# Shaping a minibinder against riboflavin synthase

A surface made largely of loops poses an awkward chemical problem. This site, on riboflavin synthase from Candidatus Magasanikbacteria, mixes hydrophobic side chains with glycines, small hydroxyl-bearing residues and exposed backbone. A binder has to cover the greasy parts while finding hydrogen-bond partners for the polar groups it buries. All structures and outcomes here come from a computational model, so they are plausible but experimentally untested.

Target sequence: MFTGIIKSIGEINKINEKEQGIELVIAFDVNQSISIGSSVCICGVCLTVTDLKDNLFSFDVMPETIRKTTLNFKQIGSKVNIEMVLRVGDELGGHFVYGHIDGIGKVVSIKNEGDNKLVEFEVDNDIMKYIVPQGSVAVDGVSLTVARLGSNTFTVSLIPFTLENTTLGELRVGEKVNIESDMLAKFANKS

Starting 65-residue binder: MTKAEKEVEEFALKLINTIKSVSQYLDPKYIKLILADKDGQEYEVVFAFDKNGIVKKIDVEPIEN

In silico complex, binder last:
Amino acid sequence: MFTGIIKSIGEINKINEKEQGIELVIAFDVNQSISIGSSVCICGVCLTVTDLKDNLFSFDVMPETIRKTTLNFKQIGSKVNIEMVLRVGDELGGHFVYGHIDGIGKVVSIKNEGDNKLVEFEVDNDIMKYIVPQGSVAVDGVSLTVARLGSNTFTVSLIPFTLENTTLGELRVGEKVNIESDMLAKFANKS
Amino acid sequence: MTKAEKEVEEFALKLINTIKSVSQYLDPKYIKLILADKDGQEYEVVFAFDKNGIVKKIDVEPIEN
């Protein structure tokens, strides 16, 4: 379980093909001990550490996860948001993020609003039904509040803290992001 | 139940009460969380709720690698 509060920005160091999927080697630093078998949220994708050395962490990514997420488009040097599994004593600063991506969104508009940026994402209708005004959504693993909806878009207001401490500060129109809808919205739409 | 499992349970109860207070219009039968203890050991925590939304049972199990 994650919160959508980013702990670190990592960098993809190596990408290796495997019989099933790929191996990602990602460089990042966090103030927590990490072991083989630890769960890590990588730009909203929950992956398991398979190997580690210093600040380099290895993850196996299955073919379905590659196809469903922006991990398909990452290259050596790509920046990724990093979050560790919620530990006893941590604060819940965002909402509950599973690290299971529902689909890919695309940036269609970025506008300044004082110190904030208003960013509009286009998503498939299958995802839109789980996105509600003033509800929560995770974008590249970042917990955000939905400011408003369009027909196949939603808009968020990115505050300076989020712009400075996540990959969302460098978004450009046309860029793709991982989207996870709030589990509470999924419960409300069950049946 | 171990001391670590009890600490995970207590922490999970605080989190679930936060969710329930925000999501008063939802009525899930089960909620599953993955949480770590202070040493980084991961646990699957499953809440079962009764018809009134009260926690009926909590299962805490370590996730094996």

At the outset, the binder's first helix lies against the target's L86–D90, L92 and F96, and the following loop reaches L184 and F187 on a target helix. The binder's first strand makes backbone hydrogen bonds with the target's M1, L86, V88 and Y98, while its second strand and C-terminus meet the target's I36–S39. Each round mutates the running best and is judged against it.

## 1. E7Q

E7Q is predicted to be tolerated, with no real gain, and the running best stays as it is. This residue on the binder's helix only grazes the target's V88, whether it is glutamate or glutamine. Its charge seems to matter little at the rim of the interface.

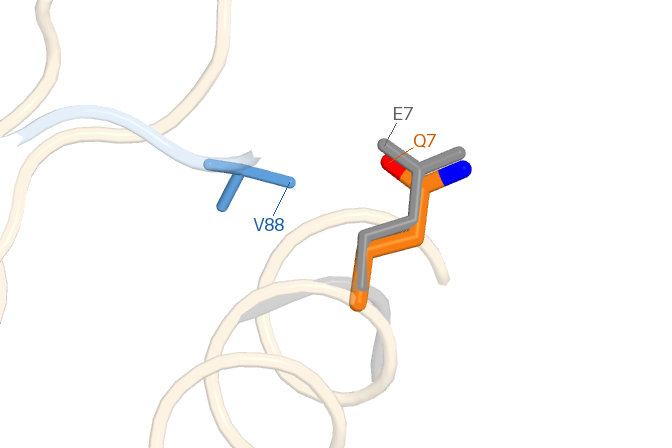
E7Q beside the target's V88, with the old side chain gray, the new one orange and target residues blue. Each close-up shows one of several predicted models, with close polar atoms joined by dashes; the description keeps to bonds found in a majority of the models.

## 2. I19F

I19F is predicted to bind better and becomes the running best. Isoleucine at this helix position touches only the target's F96, whereas phenylalanine spreads across G93, G94, H95 and F96. Glycines leave their backbone accessible, so a flat ring probably covers surface that the shorter, branched side chain cannot reach. Elsewhere, the binder's V22 picks up the target's L184, and the gain comes despite the binder's K32 losing its backbone hydrogen bond to the target's Y98.

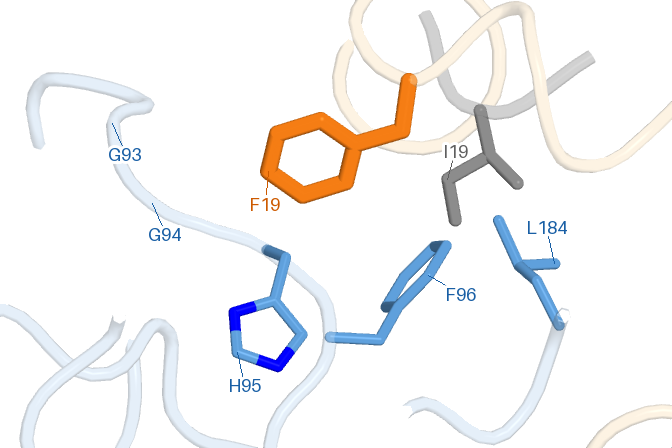
I19F with the target's G93–F96 and L184.

## 3. E42H

The predicted effect of E42H is negative, and it is dropped. On the binder's second strand, E42 rests against the target's S38 and S39 and hydrogen-bonds to both the backbone and side chain of S39. With histidine, the model cannot place the binder reliably, so there are no new contacts to interpret. A carboxylate can accept several hydrogen bonds at once, and an imidazole is probably a poor substitute.

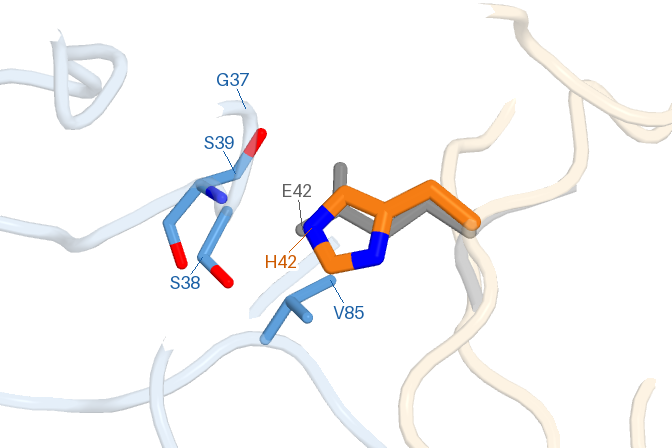
E42H with the target's G37, S38, S39 and V85.

## 4. L33Q

L33Q is predicted to be damaging and is not kept. Leucine on the binder's first strand sits against the target's M1 and F96. Glutamine keeps both and adds Y98, while the binder's F19 and L35 also reach M1. More contact does not help here, probably because burying an amide between methionine and phenylalanine strips away its water without supplying a hydrogen bond in return.

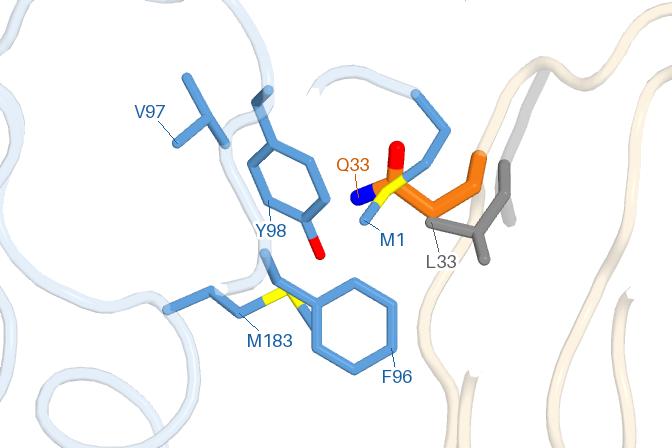
L33Q with the target's M1, F96 and Y98.

## 5. F11M and S21A

Together, F11M and S21A are predicted to bind worse, so the running best stands. On the binder's helix, F11 covers the target's L86–G89 and L92. Methionine gives up R87 and G89 and adds D90, while alanine at 21 loses the serine's faint contact with the target's L184. Other contacts shift too, with the binder's V8 leaving the target's V88. Losing the ring is a plausible cause, but the two mutations cannot be separated.

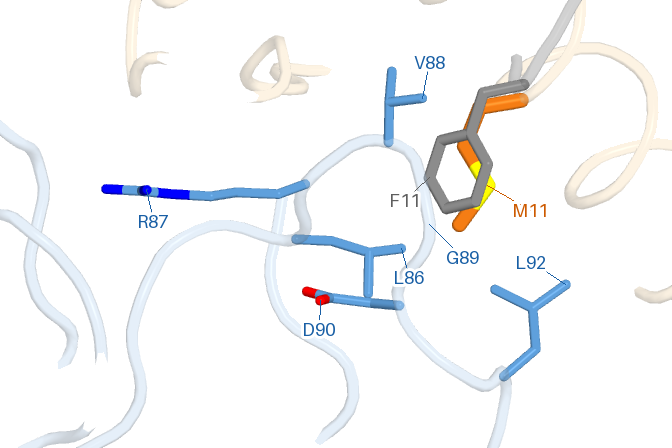
F11M with the target's L86–D90 and L92.

## 6. V46T

V46T makes no appreciable difference to predicted binding and is not adopted. Neither side chain at this position on the binder's second strand holds a lasting contact with the target. Threonine also keeps valine's β-branched shape, which suits a strand.

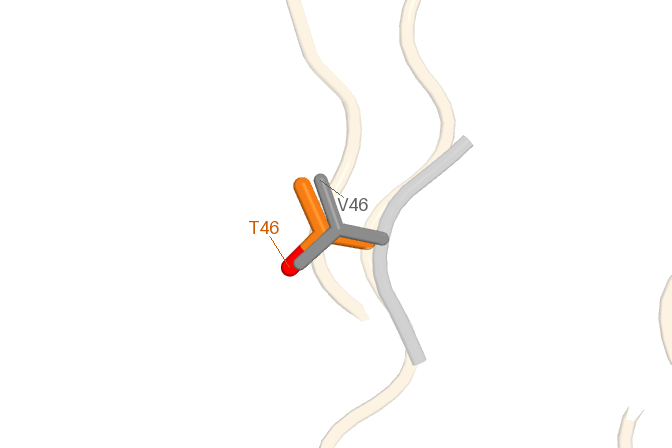
V46T, with no target residue near enough to be drawn.

## 7. F11W

F11W is predicted to bind worse, and phenylalanine stays. Tryptophan keeps the target's V88, G89 and L92 and adds D90, but loses L86 and R87. Being aromatic is evidently not enough at this helix position: the larger indole seems unable to settle against the L86 end of the loop.

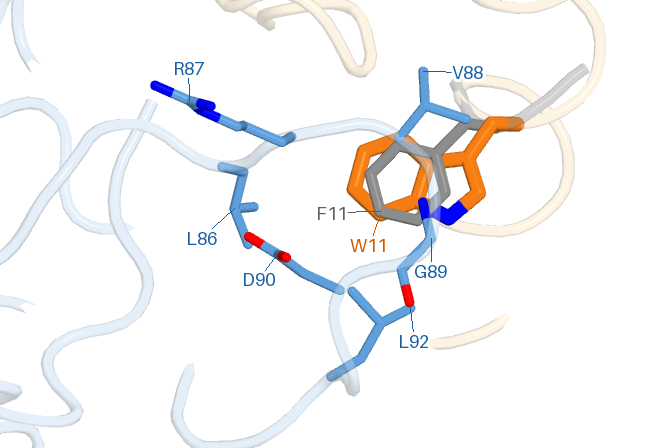
F11W with the target's L86–D90 and L92.

## 8. L33A and E42S

The pairing of L33A with E42S is predicted to be damaging and is discarded. No dependable binding pose emerges. Alanine is probably too short to fill leucine's place against the target's M1 and F96, and serine lacks the reach and charge that glutamate brings to the target's S39. Either change on the binder's strands could be responsible, or both.

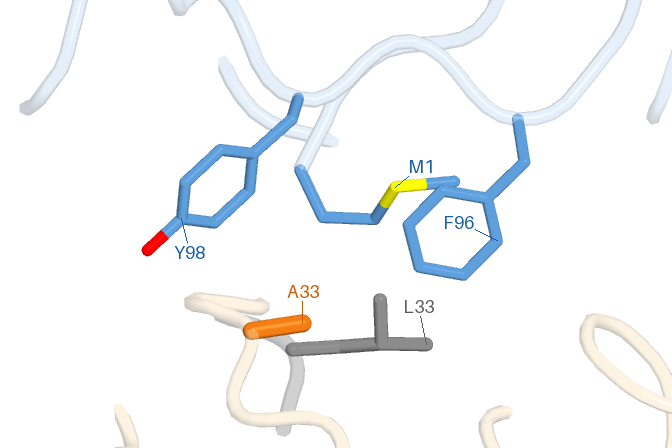
L33A with the target's M1, F96 and Y98.

## 9. L26P and N65R

L26P with N65R is predicted to be advantageous, and both enter the running best. In the binder's loop, proline gives up leucine's packing on the target's F187 and only brushes A188. At the C-terminus, asparagine by now barely reaches the target's I36 and G37, whereas arginine lies against G37 and hydrogen-bonds to its backbone, as well as to S39 and T48. A long side chain with several donors suits this oxygen-rich patch. That makes arginine the more visible explanation, but proline may help by stiffening the loop, and neither is tested alone.

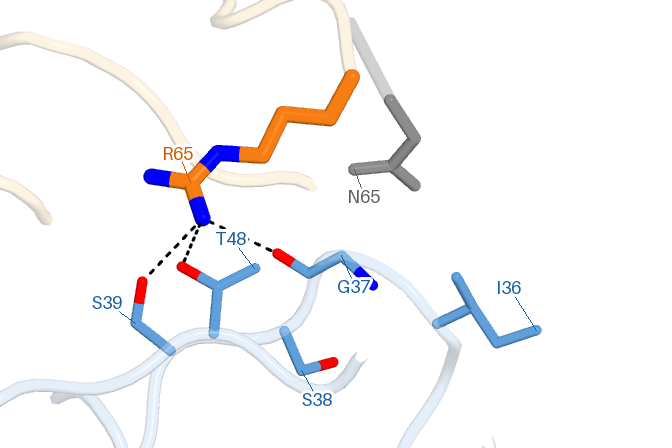
N65R with the target's I36–S39 and T48.

## 10. L15V

For L15V the predicted effect is positive, and the mutation is carried forward. Leucine on the binder's helix touches the target's L86, L92 and F96, while valine keeps only the first two. The binder's P28 gains the target's L184, and its I31 loses F187. These contacts do not readily explain the improvement, though a smaller side chain may let the helix seat more comfortably.

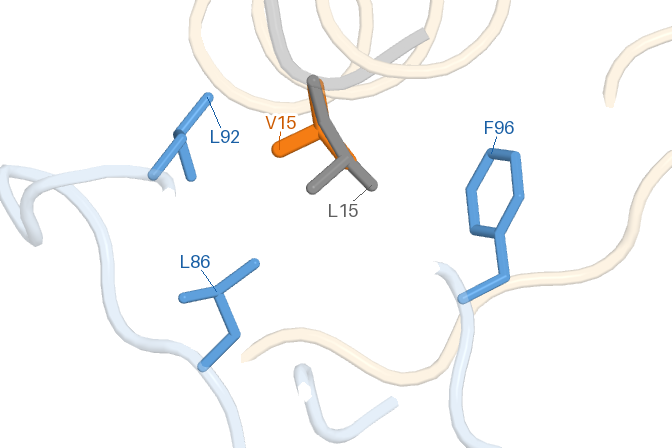
L15V with the target's L86, L92 and F96.

## 11. F19Y

F19Y is predicted to be tolerated but no better, so the running best keeps phenylalanine. Tyrosine preserves the packing along the target's G93–F96, loses T3 and adds a hydrogen bond to the G93 backbone. The new bond may only repay the cost of taking a hydroxyl out of water, leaving the ring to do the useful work.

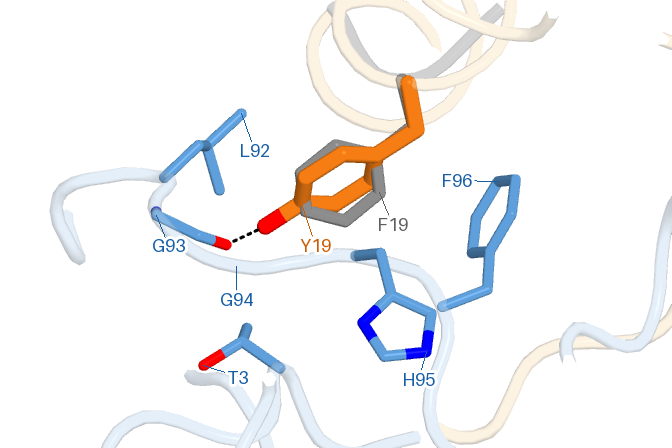
F19Y with the target's T3 and L92–F96.

## 12. F19I and Y25K

Combining F19I and Y25K is predicted to weaken binding, and neither is retained. Isoleucine keeps the target's F96 and gains L184, but abandons T3 and G93–H95. In the binder's loop, Y25 lies across the target's L184, A185 and A188, while lysine finds no stable contact. Several helix contacts rearrange as well. Round 2 suggests that losing the ring at 19 is costly, but the share due to Y25K is unknown.

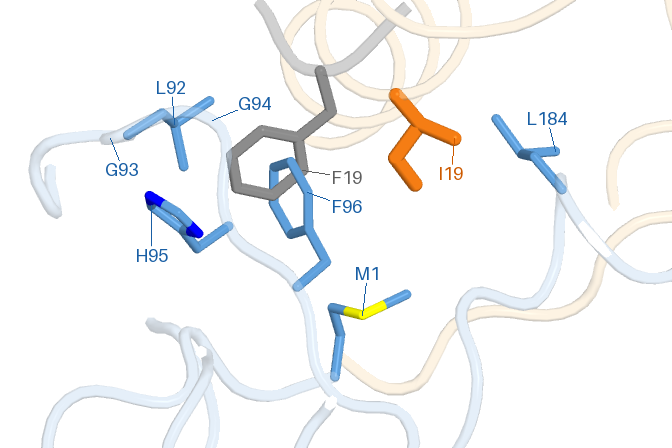
F19I with the target's M1, L92–F96 and L184.

## 13. F11L and K14R

F11L plus K14R is predicted to bind worse, leaving the running best unchanged. Leucine holds the target's L86–V88 but falls short of G89, D90 and L92. One helical turn along, arginine touches the target's L92 just as lysine does. The binder's V15 also loses the target's L86, and its Y25 loses A185 and A188. The reduced coverage at 11 is the likelier culprit, although K14R may contribute.

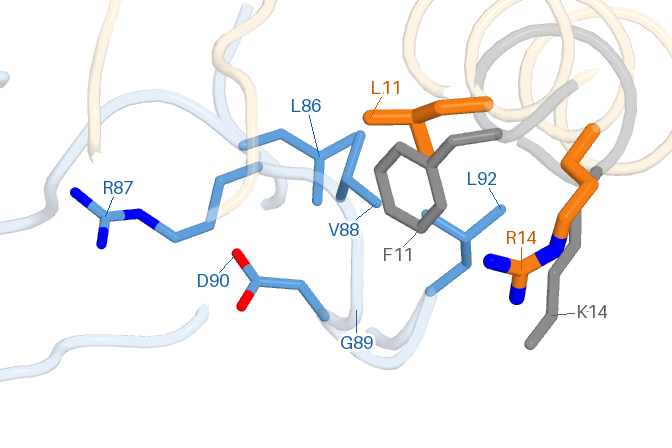
F11L and K14R with the target's L86–D90 and L92.

## 14. F11E

F11E is predicted to be severely damaging and is rejected. Of the whole stretch that phenylalanine covers, glutamate retains only the target's V88. The disturbance spreads, with the binder's V15, Y25 and P28 losing the target's L86, A188 and L184, respectively. A carboxylate among hydrophobic side chains and near the target's D90 probably adds desolvation and repulsion to the cost of lost packing.

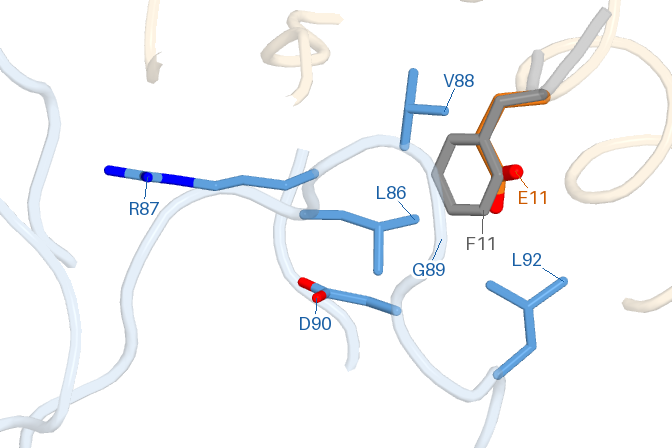
F11E with the target's L86–D90 and L92.

## 15. A36V

The predicted effect of A36V is negative, so alanine remains. This residue on the binder's first strand makes backbone hydrogen bonds with the target's L86 and V88 and touches R87. Valine preserves all of that and adds V85, but the binder's E42 loses its packing and side-chain hydrogen bond with the target's S39. The extra bulk appears to disturb the neighbouring polar contact.

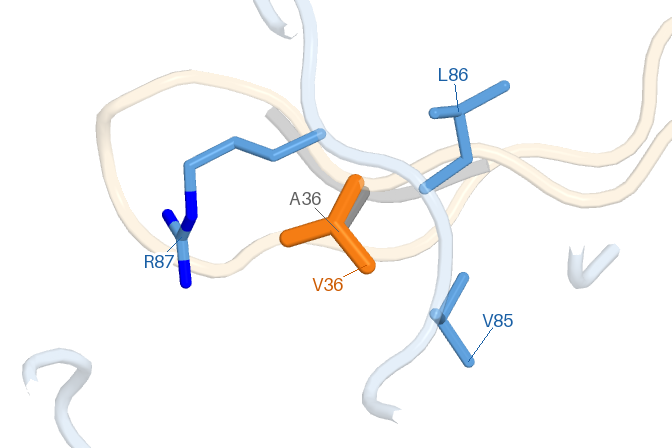
A36V with the target's V85, L86 and R87.

## 16. K32I and E42D

K32I with E42D is predicted to bind worse and is set aside. The binder's backbone hydrogen bond from position 32 to the target's Y98, present again in the running best, survives the change to isoleucine. Aspartate at 42, however, loses the hydrogen bonds to the target's S39 and only skims G37, S39 and V85. It has glutamate's charge but is one methylene shorter, which suggests that reach matters, though a cost from K32I cannot be excluded.

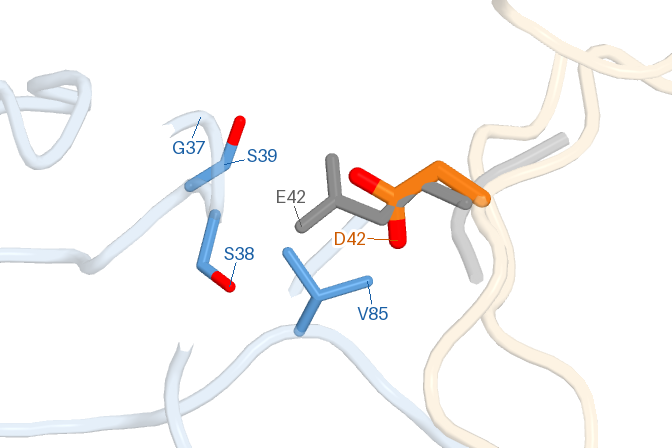
E42D with the target's G37, S38, S39 and V85.

## 17. T18K and D27M

T18K with D27M is predicted to be advantageous, and the pair joins the running best. On the binder's helix, lysine touches the target's L92 as threonine does. In the loop, aspartate makes no persistent contact, whereas methionine settles against the target's L184. Meanwhile the binder's K14 loses the target's L92, and its F19 loses G93. Added hydrophobic packing at 27 is a reasonable explanation, but lysine also favors helices more than threonine does, so the credit stays with the pair.

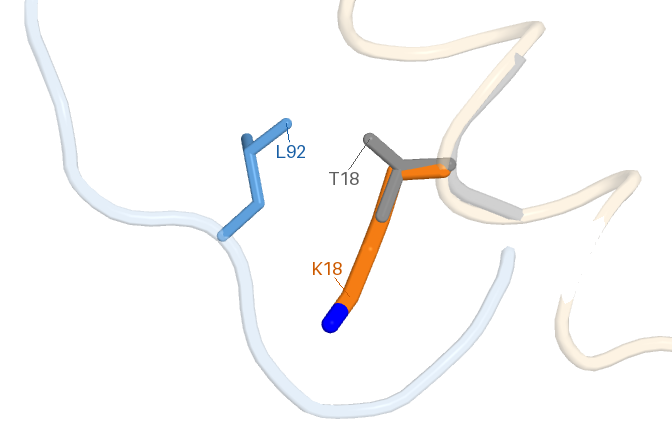
T18K beside the target's L92.

## The resulting design

The best design overall comes from round 17 and carries L15V, T18K, I19F, L26P, D27M and N65R. It is predicted to bind far better than the starting binder, and its interface is modelled with confidence.

Final binder sequence: MTKAEKEVEEFALKVINKFKSVSQYPMPKYIKLILADKDGQEYEVVFAFDKNGIVKKIDVEPIER

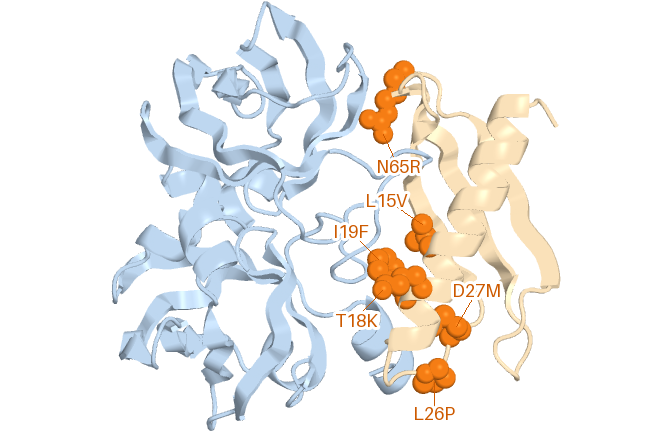
The final complex, with the target pale blue, the binder pale orange and side chains that differ from the start as orange spheres.

## What this target wants from a binder

The predictions favor two rings on the binder's helix: phenylalanine at 11 across the target's L86–D90 and L92, and phenylalanine or tyrosine at 19 over G94–F96. Between them, valine is preferred to leucine at 15. Position 11 looks exacting, since tryptophan is unfavorable, glutamate is much more so, and methionine and leucine appear only in poorer pairs.

On the binder's first strand, the model favors preserving the backbone hydrogen bonds from 32, 34 and 36, with hydrophobic leucine at 33 against the target's M1 and F96, and small alanine at 36. Around the target's G37–S39, it favors long polar side chains: glutamate at binder position 42 and probably arginine at 65. The target's L184–A188 helix appears to suit nonpolar contact from the binder's Y25, M27 and P28, though none of these is tested alone.

The changes to avoid, on these predictions, are polar groups in the hydrophobic patches, extra bulk at 11 or 36, and shorter or differently shaped replacements for E42, even where a mutation adds new contacts.